The starting design was an antibody Fv modelled against L-ectoine synthase, with its heavy-chain loops spread over a largely acidic patch of strands and loops.

Target sequence: MIVRTIDEIIGTENEVESDTWTSRRLLLEKDGMGFSFHETIIYAGTETHIHYQNHLEAVYCVGGDGEIETVSDGKVYPIQDGTMYALDQHDEHYPRGGKTDMRLICTFNPPLVGTETHDENGVYPLLSKQPVGK

Starting design: VH: QVQLQQSGPRLVRPSQTLSLTCAISGDSVTNRDVSWSWIRQSPSRGLEWLGRTYYSRLSNNEYAVSVKSRITVNPDTSRNQFTLQLNSVTPEDTALYYCARSNVNIPTLYFDYWGQGTLVTVSS VL: QSALTQPASVSGSPGQSITISCTGTSSDGGKLGRVTWYQQHPDKAPKVLLYYDNIRSSGVSSRFSGSKSGNTASLTISGLQAEDQADYHCSSLDSNRLFVFGGGTKLTVL

This is the structural model for those sequences.
């Protein structure tokens, strides 16, 4: 049984901040669940370029407003409380915070290790990853 | 290899507009993974972030509170550069001005490439 | 008007260890976000040493280390060398998520 609170995460190594978002890691690869689980805040009035080439992500909005633009076709999807989106094709995209910070619950498969750094194209490399199930 | 090359006047009169240019090679001002900032340095205040531009659908630039009413940072996509305009300058705006790049989607929170610096004196 | 407080100067002899502090101010409720440290030699732009409190940038000697406790971050330079004589700057984000810098620290190697 694993129980964690956001208050335990804030200010620790499991809270990762950029100038446009904050990610609070509640489950990581080391927790052995087969996925990672995060609270992410996309700051109001910001845009972030994201392309998770090595992970599938499913996202659920629990507060605030914003939008997601998919790069492949330029479509824009409004996001609000209760909206889910899934990057089932490793979709390159731009999440945008709206009038308020967009609060998201994010899951990743395979899980993040938590120490990933982006490469020069804004991609999280697979850290300590060997192809699983080969 | 990313390089930032600055140009602009080194002497500006009080009440005029300070204009500087930062030319980008090895990257694009339209790169949506990065932002482009102006930072200045003086003996009395040290390093001071002034503002940035980010190429996006959003029409948001961000500026430091201290200069927000006087500053504009604009991309120039045709010349692959970005500019600083600081209006109504005073001798307190005398500083060494840098342009710099930072990543917006990497949780590093630092400026990885800097221009060479331009010392701007504001005096009559 | 630095949002982050650094000592104006520090000094040490070759081979010694020195520490430079960076403290958040009360204007942000005393909270210090993630800290980046820059080294700046005369007539040069700043260069990243450490980011995210304690991660060394590529090519940076293990003699440079960082820590953070409460509202204060520290840069430690062990085995001090003449070429370490430079200015050192900390930076972070303020409560409005805008970049801020400390006032800078001049390190003199005696």
């Amino acid at each position: 049984m694993i129980v964690r609170t956001i208050d335990e995460i804030i200010g620790t190594e499991n809270e990762v901040e950029s100038d446009t978002w904050t990610s609070r890691r509640l489950l990581l690869e080391k927790d052995g669940m087969g996925f990672s689980f995060h609270e992410t805040i996309i700051y109001a009035g910001t845009e972030t370029h994201i392309h998770y080439q090595n992970h599938l992500e499913a996202v659920y909005c629990v507060g605030g407003d914003g939008e997601i633009e998919t790069v492949s076709d330029g479509k824009v999807y409004p996001i609000q409380d209760g909206t889910m989106y899934a990057l089932d094709q490793h979709d390159e995209h731009y999440p945008r915070g709206g009038k308020t910070d967009m609060r998201l619950i994010c899951t990743f498969n395979p899980p993040l290790v938590g120490t990933e750094t982006h490469d020069e194209n804004g991609v999280y490399p697979l850290l300590s990853k060997q192809p699983v199930g080969k | 290899q990313v390089q930032l090359q600055q140009s602009g006047p080194r002497l500006v009169r009080p009440s005029q507009t300070l204009s500087l240019t930062c030319a980008i090679s090895g990257d694009s001002v339209t790169n949506r993974d990065v932002s482009w900032s102006w930072i200045r340095q003086s003996p009395s205040r040290g390093l001071e972030w002034l503002g940035r531009t980010y190429y996006s659908r959003l029409s948001n630039n961000e500026y430091a509170v201290s200069v927000k009413s006087r500053i504009t940072v604009n991309p120039d996509t045709s010349r692959n550069q970005f500019t600083l305009q600081l209006n109504s300058v005073t001798p307190e705006d005398t500083a060494l001005y840098y342009c710099a790049r930072s990543n917006v989607n990497i949780p590093t929170l630092y400026f990885d490439y800097w221009g060479q610096g331009t010392l701007v004196t504001v005096s009559s | 008007q630095s949002a982050l407080t650094q000592p104006a100067s520090v000094s040490g002899s070759p081979g010694q260890s020195i520490t430079i502090s960076c403290t958040g101010t009360s204007s942000d409720g005393g909270k210090l976000g993630r800290v980046t440290w820059y080294q700046q030699h005369p007539d040069k732009a700043p260069k990243v040493l450490l980011y995210y409190d304690n991660i060394r940038s590529s090519g940076v000697s293990s003699r440079f280390s960082g820590s953070k406790s409460g509202n204060t971050a520290s840069l430690t330079i062990s085995g001090l060398q003449a070429e370490d004589q430079a200015d050192y700057h900390c930076s972070s984000l303020d409560s409005n998520r805008l970049f801020v810098f400390g006032g800078g620290t001049k390190l003199t190697v005696l």

All structures and outcomes were computed, not measured. Numbering is sequential along each chain.

Heavy-chain Arg32, Arg52 and Arg57 formed salt bridges with target carboxylates, while heavy-chain Pro107 rested on target Val16 and Trp21. Light-chain Arg34 and Tyr52 hydrogen-bonded to the target backbone around Glu15, and light-chain Arg97 paired with target Asp101.

Heavy-chain N105Y with light-chain Y52N was expected to lower affinity for the target. Heavy-chain Asn105 had hydrogen-bonded to the backbone of target His49, and light-chain Tyr52 to that of target Glu15 and Glu17. Changing side-chain length may have disrupted these bonds, but the variant could not be placed reliably.

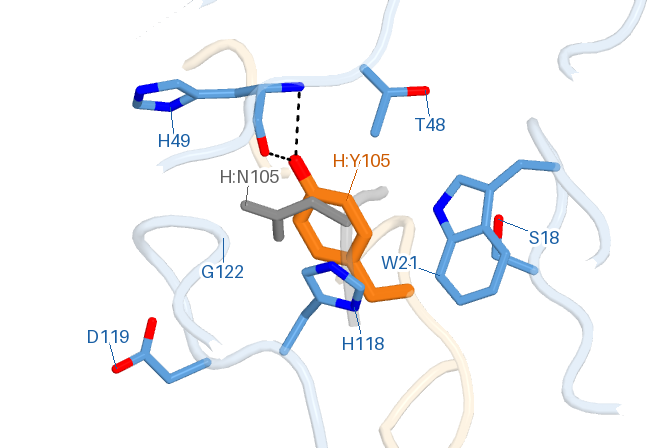
Heavy-chain N105Y, with the old side chain gray, the new one orange, and target residues including Trp21 and His49 blue. Only one of the repeated predictions is pictured each time, with dashes for its possible hydrogen bonds; the text counts only contacts that most of the models share.

With heavy-chain Y54K and N60D applied to the starting design, binding was predicted to go down. Tyr54 had hydrogen-bonded to target Glu47, and Asn60 to the backbone of target Gly45. No dependable pose emerged, although aspartate's inability to donate a hydrogen bond offered one possible explanation.

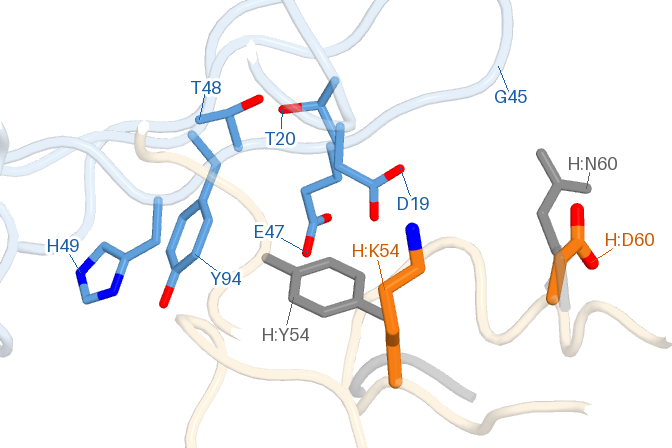
Heavy-chain Y54K and N60D with target Gly45, Glu47 and His49.

Once heavy-chain D33N, R57Y and V104N were made, the modelled interaction was undermined. The original residues had, respectively, hydrogen-bonded to target His49, paired with Glu67 and bonded through the backbone to Thr20. Losing the salt bridge may have mattered, but the new pose was too uncertain to tell.

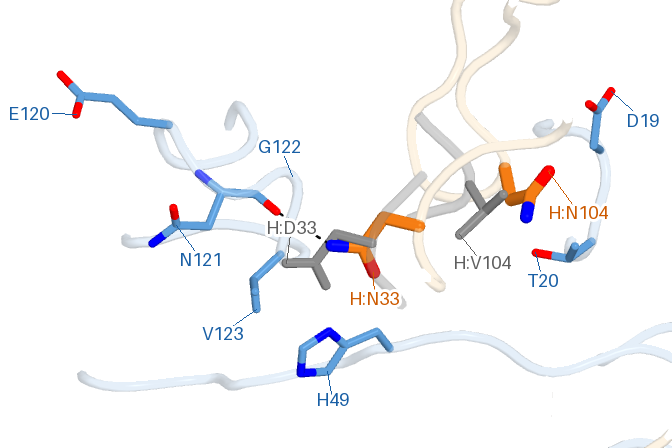
Heavy-chain V104N and D33N with target Asp19, Thr20 and His49.

Modelling suggested that, upon heavy-chain I106Q and light-chain Y52F and F99T, the binder lost affinity. Ile106 had lain against target His118, while Phe99 only grazed target Asp19. Phenylalanine lacks the hydroxyl with which Tyr52 had bonded to the target backbone, a plausible cost that could not be confirmed without a trustworthy pose.

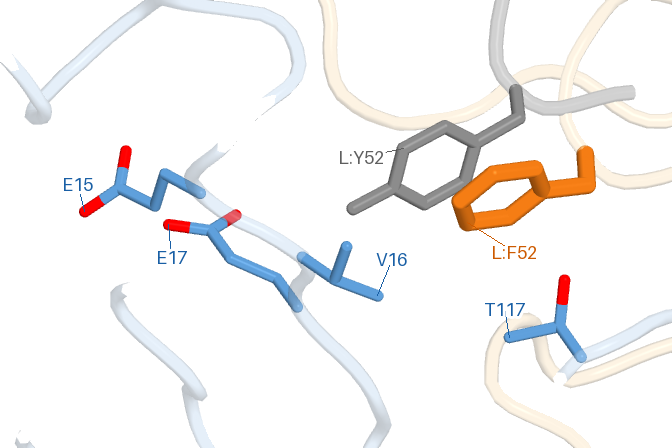
Light-chain Y52F with target Glu15, Val16 and Glu17.

When it came to heavy-chain R57K and N105T, predicted binding improved. Lys57 stayed against the like-charged target Arg96 but gave up the bridge to Glu67. Thr105 only brushed target His49, losing the asparagine's hydrogen bond, and light-chain Tyr52 lost its bond to target Glu15. These losses did not explain the gain. The variant became the baseline for subsequent substitutions.

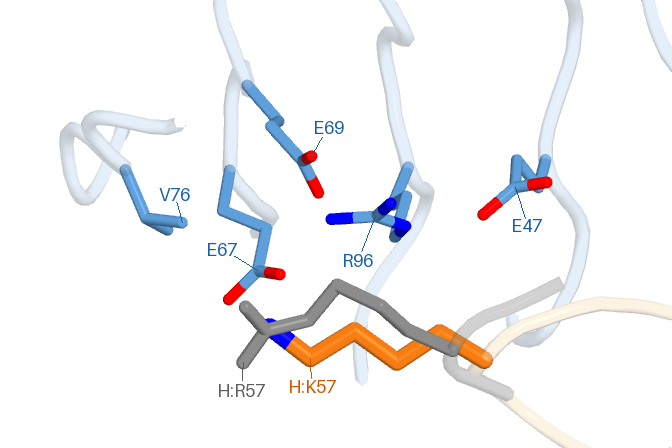
Heavy-chain R57K with target Glu67, Glu69 and Arg96.

Heavy-chain R52H, S102K and I106T were expected to raise affinity over this baseline. His52 relinquished the arginine's salt bridge to target Asp19, but Lys102 formed one where serine had scarcely reached. Thr106 packed against target Asp119 and Glu120, whereas the baseline's isoleucine had no lasting contact. Pairing the aspartate from CDR-H3 may have offered better geometry, and threonine may have suited the polar loop. All three substitutions were kept.

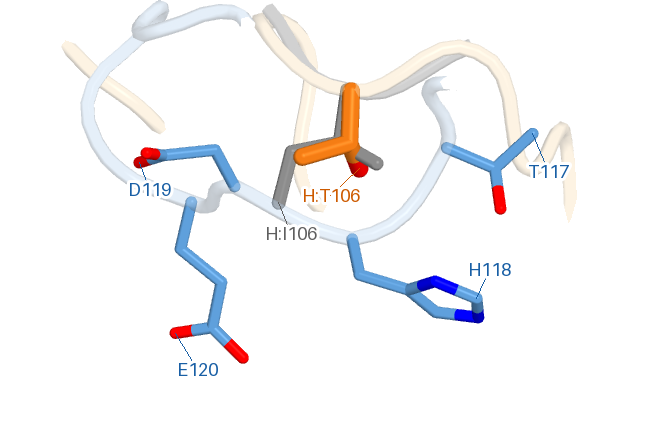
Heavy-chain I106T with target His118, Asp119 and Glu120.

With heavy-chain Y54R, S59A and T105D added, binding was predicted to go up. The pose shifted, and Arg54 hydrogen-bonded to the backbone of target Glu47, which tyrosine had by then only skimmed. Heavy-chain position 59 made no steady contact either way.

Where Thr105 had simply leaned on target His49, Asp105 bonded to that residue's backbone and to target Thr20, packed against Thr48, and used its own backbone to engage Asp19 and Trp21. This network may have outweighed the repulsion from target Asp19. Light-chain Arg34 also gained a salt bridge to target Glu17, and light-chain Tyr52 recovered its bond to target Glu15. This variant became the baseline.

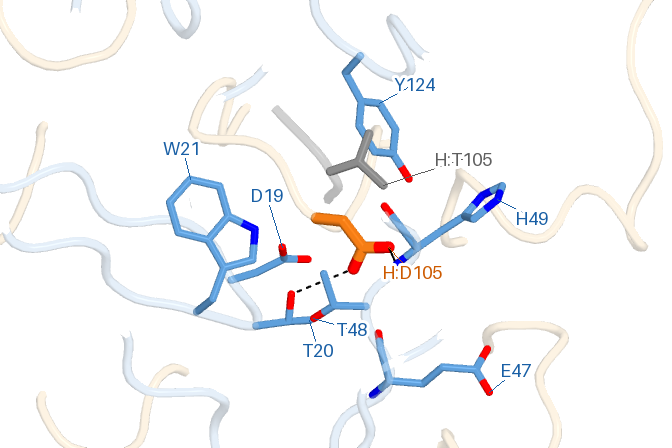
Heavy-chain T105D with target Asp19, Thr20, Trp21 and His49.

Once heavy-chain D33N and T108K were made, the computed interaction stayed about as strong as the baseline's. Despite a shifted pose, Asn33 kept the hydrogen bond to target His49, suggesting that this contact did not require a charge. Heavy-chain position 108 traded a glancing contact with target Glu120 for one with Tyr124. Neither substitution was carried forward.

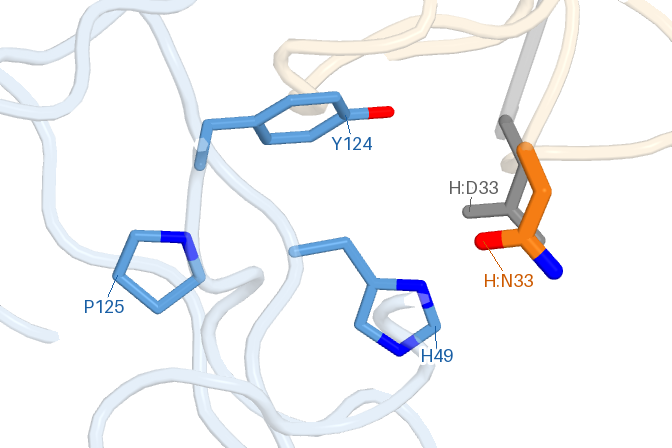
Heavy-chain D33N with target His49, Tyr124 and Pro125.

Modelling suggested that heavy-chain K57I and P107I cost the binder affinity. Ile57 still touched target Arg96 but could not keep the salt bridge that lysine now made with Glu69. Ile107 lay against target Thr117 instead of Val16 and Trp21, where proline had sat. Losing either the charge pair or the nonpolar fit could have outweighed the hydrogen bonds gained elsewhere. The baseline stood.

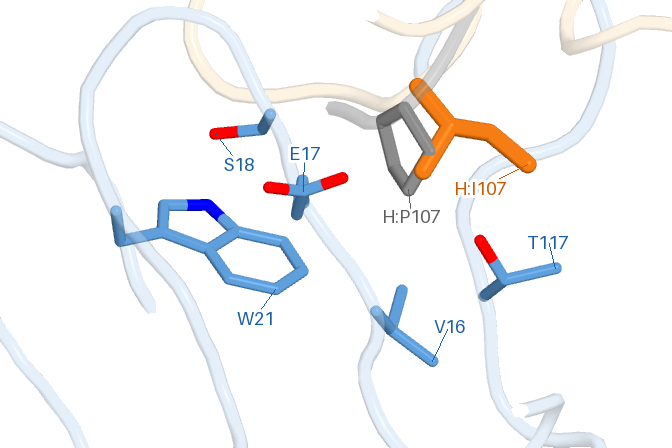
Heavy-chain P107I with target Val16, Trp21 and Thr117.

As for heavy-chain S56Q and V104W, predicted binding became far worse. Both original residues had made only faint contact, whereas Gln56 packed and hydrogen-bonded at target Glu47, and Trp104 did likewise at target Glu120. However, the pose moved: heavy-chain Arg54 lost its bond to target Glu47, and heavy-chain Leu58 left target Gly45 and Thr46. The added bulk may have displaced better contacts than it created, and the variant was dropped.

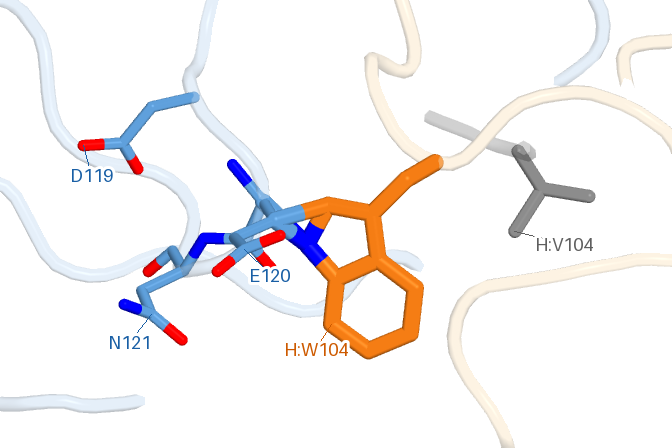
Heavy-chain V104W with target Asp119, Glu120 and Asn121, the old binder superimposed on the new pose.

Light-chain Y51N, I55N and R97M were expected to lower affinity, though with some doubt. Asn51 lost the framework tyrosine's packing and hydrogen bond at target Glu120, and Asn55 lost a marginal contact with target His118. Met97 lay against target Tyr43 and Asp19 but, being neutral, could not bridge to Asp101. Light-chain Arg34 lost its salt bridge too. Weaker polar anchoring was a plausible cause, and the baseline was retained.

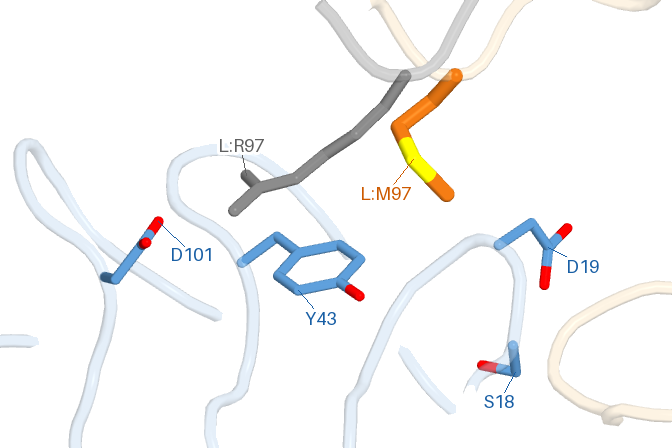
Light-chain R97M with target Asp19, Tyr43 and Asp101.

With heavy-chain R54K and light-chain R34N applied, binding was predicted to fall steeply. Lys54 preserved the bond to the backbone of target Glu47, but Asn34 lost the salt bridge to target Glu17 and hardly reached that strand. The pose shifted as well. The missing charge pair seemed the likelier cause, although neither substitution was tested alone. Both were discarded.

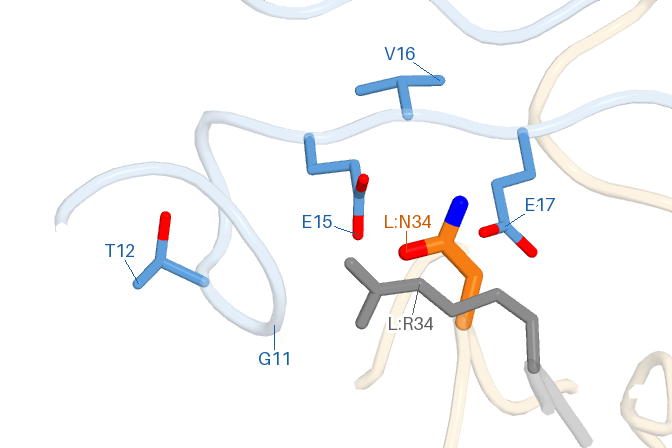
Light-chain R34N with target Glu15, Val16 and Glu17.

Once heavy-chain D105Y and P107T and light-chain R34S were made, the modelled interaction was severely undermined. In a shifted pose, Tyr105 bonded to target His49 and His118 and found new packing, but abandoned the aspartate's bonds to Asp19, Thr20 and Trp21. Thr107 stayed on target Val16 and Trp21, while Ser34 lost the bridge to target Glu17. Extra packing apparently could not replace the polar contacts, and the baseline remained.

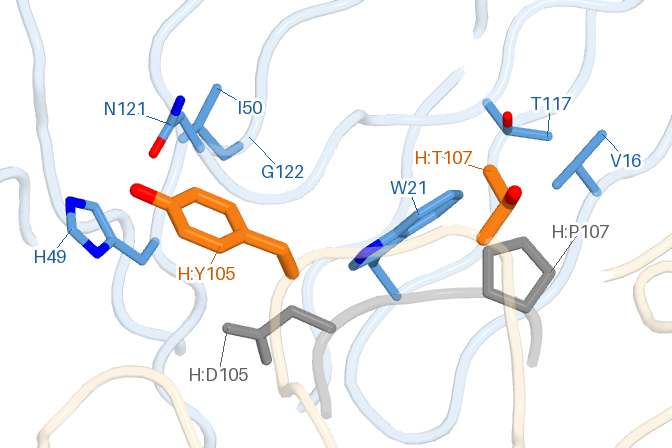
Heavy-chain D105Y and P107T with target Val16, Trp21 and His49.

Modelling suggested that, upon heavy-chain D33S, V34Y and L109I, the binder lost affinity. Ser33 dropped the hydrogen bond to target His49, Tyr34 made a new one to the backbone of target Glu120, and packing at heavy-chain position 109 moved from target Asp19 to Ser18. As the pose shifted, heavy-chain Asp105 lost its bonds to target Asp19 and Thr20, which may have contributed. These substitutions were not kept.

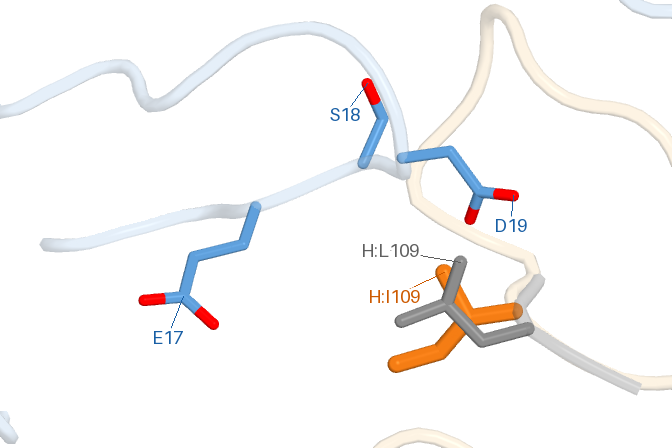
Heavy-chain L109I with target Glu17, Ser18 and Asp19.

The best design therefore carried heavy-chain R52H, Y54R, R57K, S59A, S102K, N105D and I106T, with the light chain unchanged. It was predicted to bind far better than the starting design, with moderate confidence in its modelled interface.

Final design: VH: QVQLQQSGPRLVRPSQTLSLTCAISGDSVTNRDVSWSWIRQSPSRGLEWLGHTRYSKLANNEYAVSVKSRITVNPDTSRNQFTLQLNSVTPEDTALYYCARKNVDTPTLYFDYWGQGTLVTVSS VL: QSALTQPASVSGSPGQSITISCTGTSSDGGKLGRVTWYQQHPDKAPKVLLYYDNIRSSGVSSRFSGSKSGNTASLTISGLQAEDQADYHCSSLDSNRLFVFGGGTKLTVL

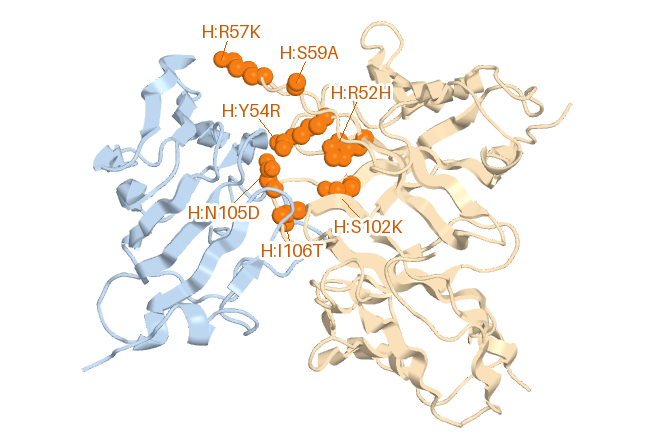
The final complex, with the target pale blue, the binder pale orange and side chains differing from the start as orange spheres.

For this target, the predictions favored positive side chains facing its carboxylates: heavy-chain Arg32, Lys57 and Lys102 opposite target Glu47, Glu69 and Asp19, and light-chain Arg34 and Arg97 opposite target Glu17 and Asp101. They also favored hydrogen bonds to the target backbone from a compact aspartate at heavy-chain 105, arginine at heavy-chain 54, and tyrosines at light-chain 51 and 52. Heavy-chain Leu58 and Pro107 supplied nonpolar packing, and either aspartate or asparagine appeared adequate at heavy-chain 33.

The largest predicted losses came in variants that replaced light-chain Arg34 with a short neutral residue or put a bulky aromatic at heavy-chain 104 or 105, making these the changes to avoid. Because substitutions always came in groups, each positional preference remained an inference.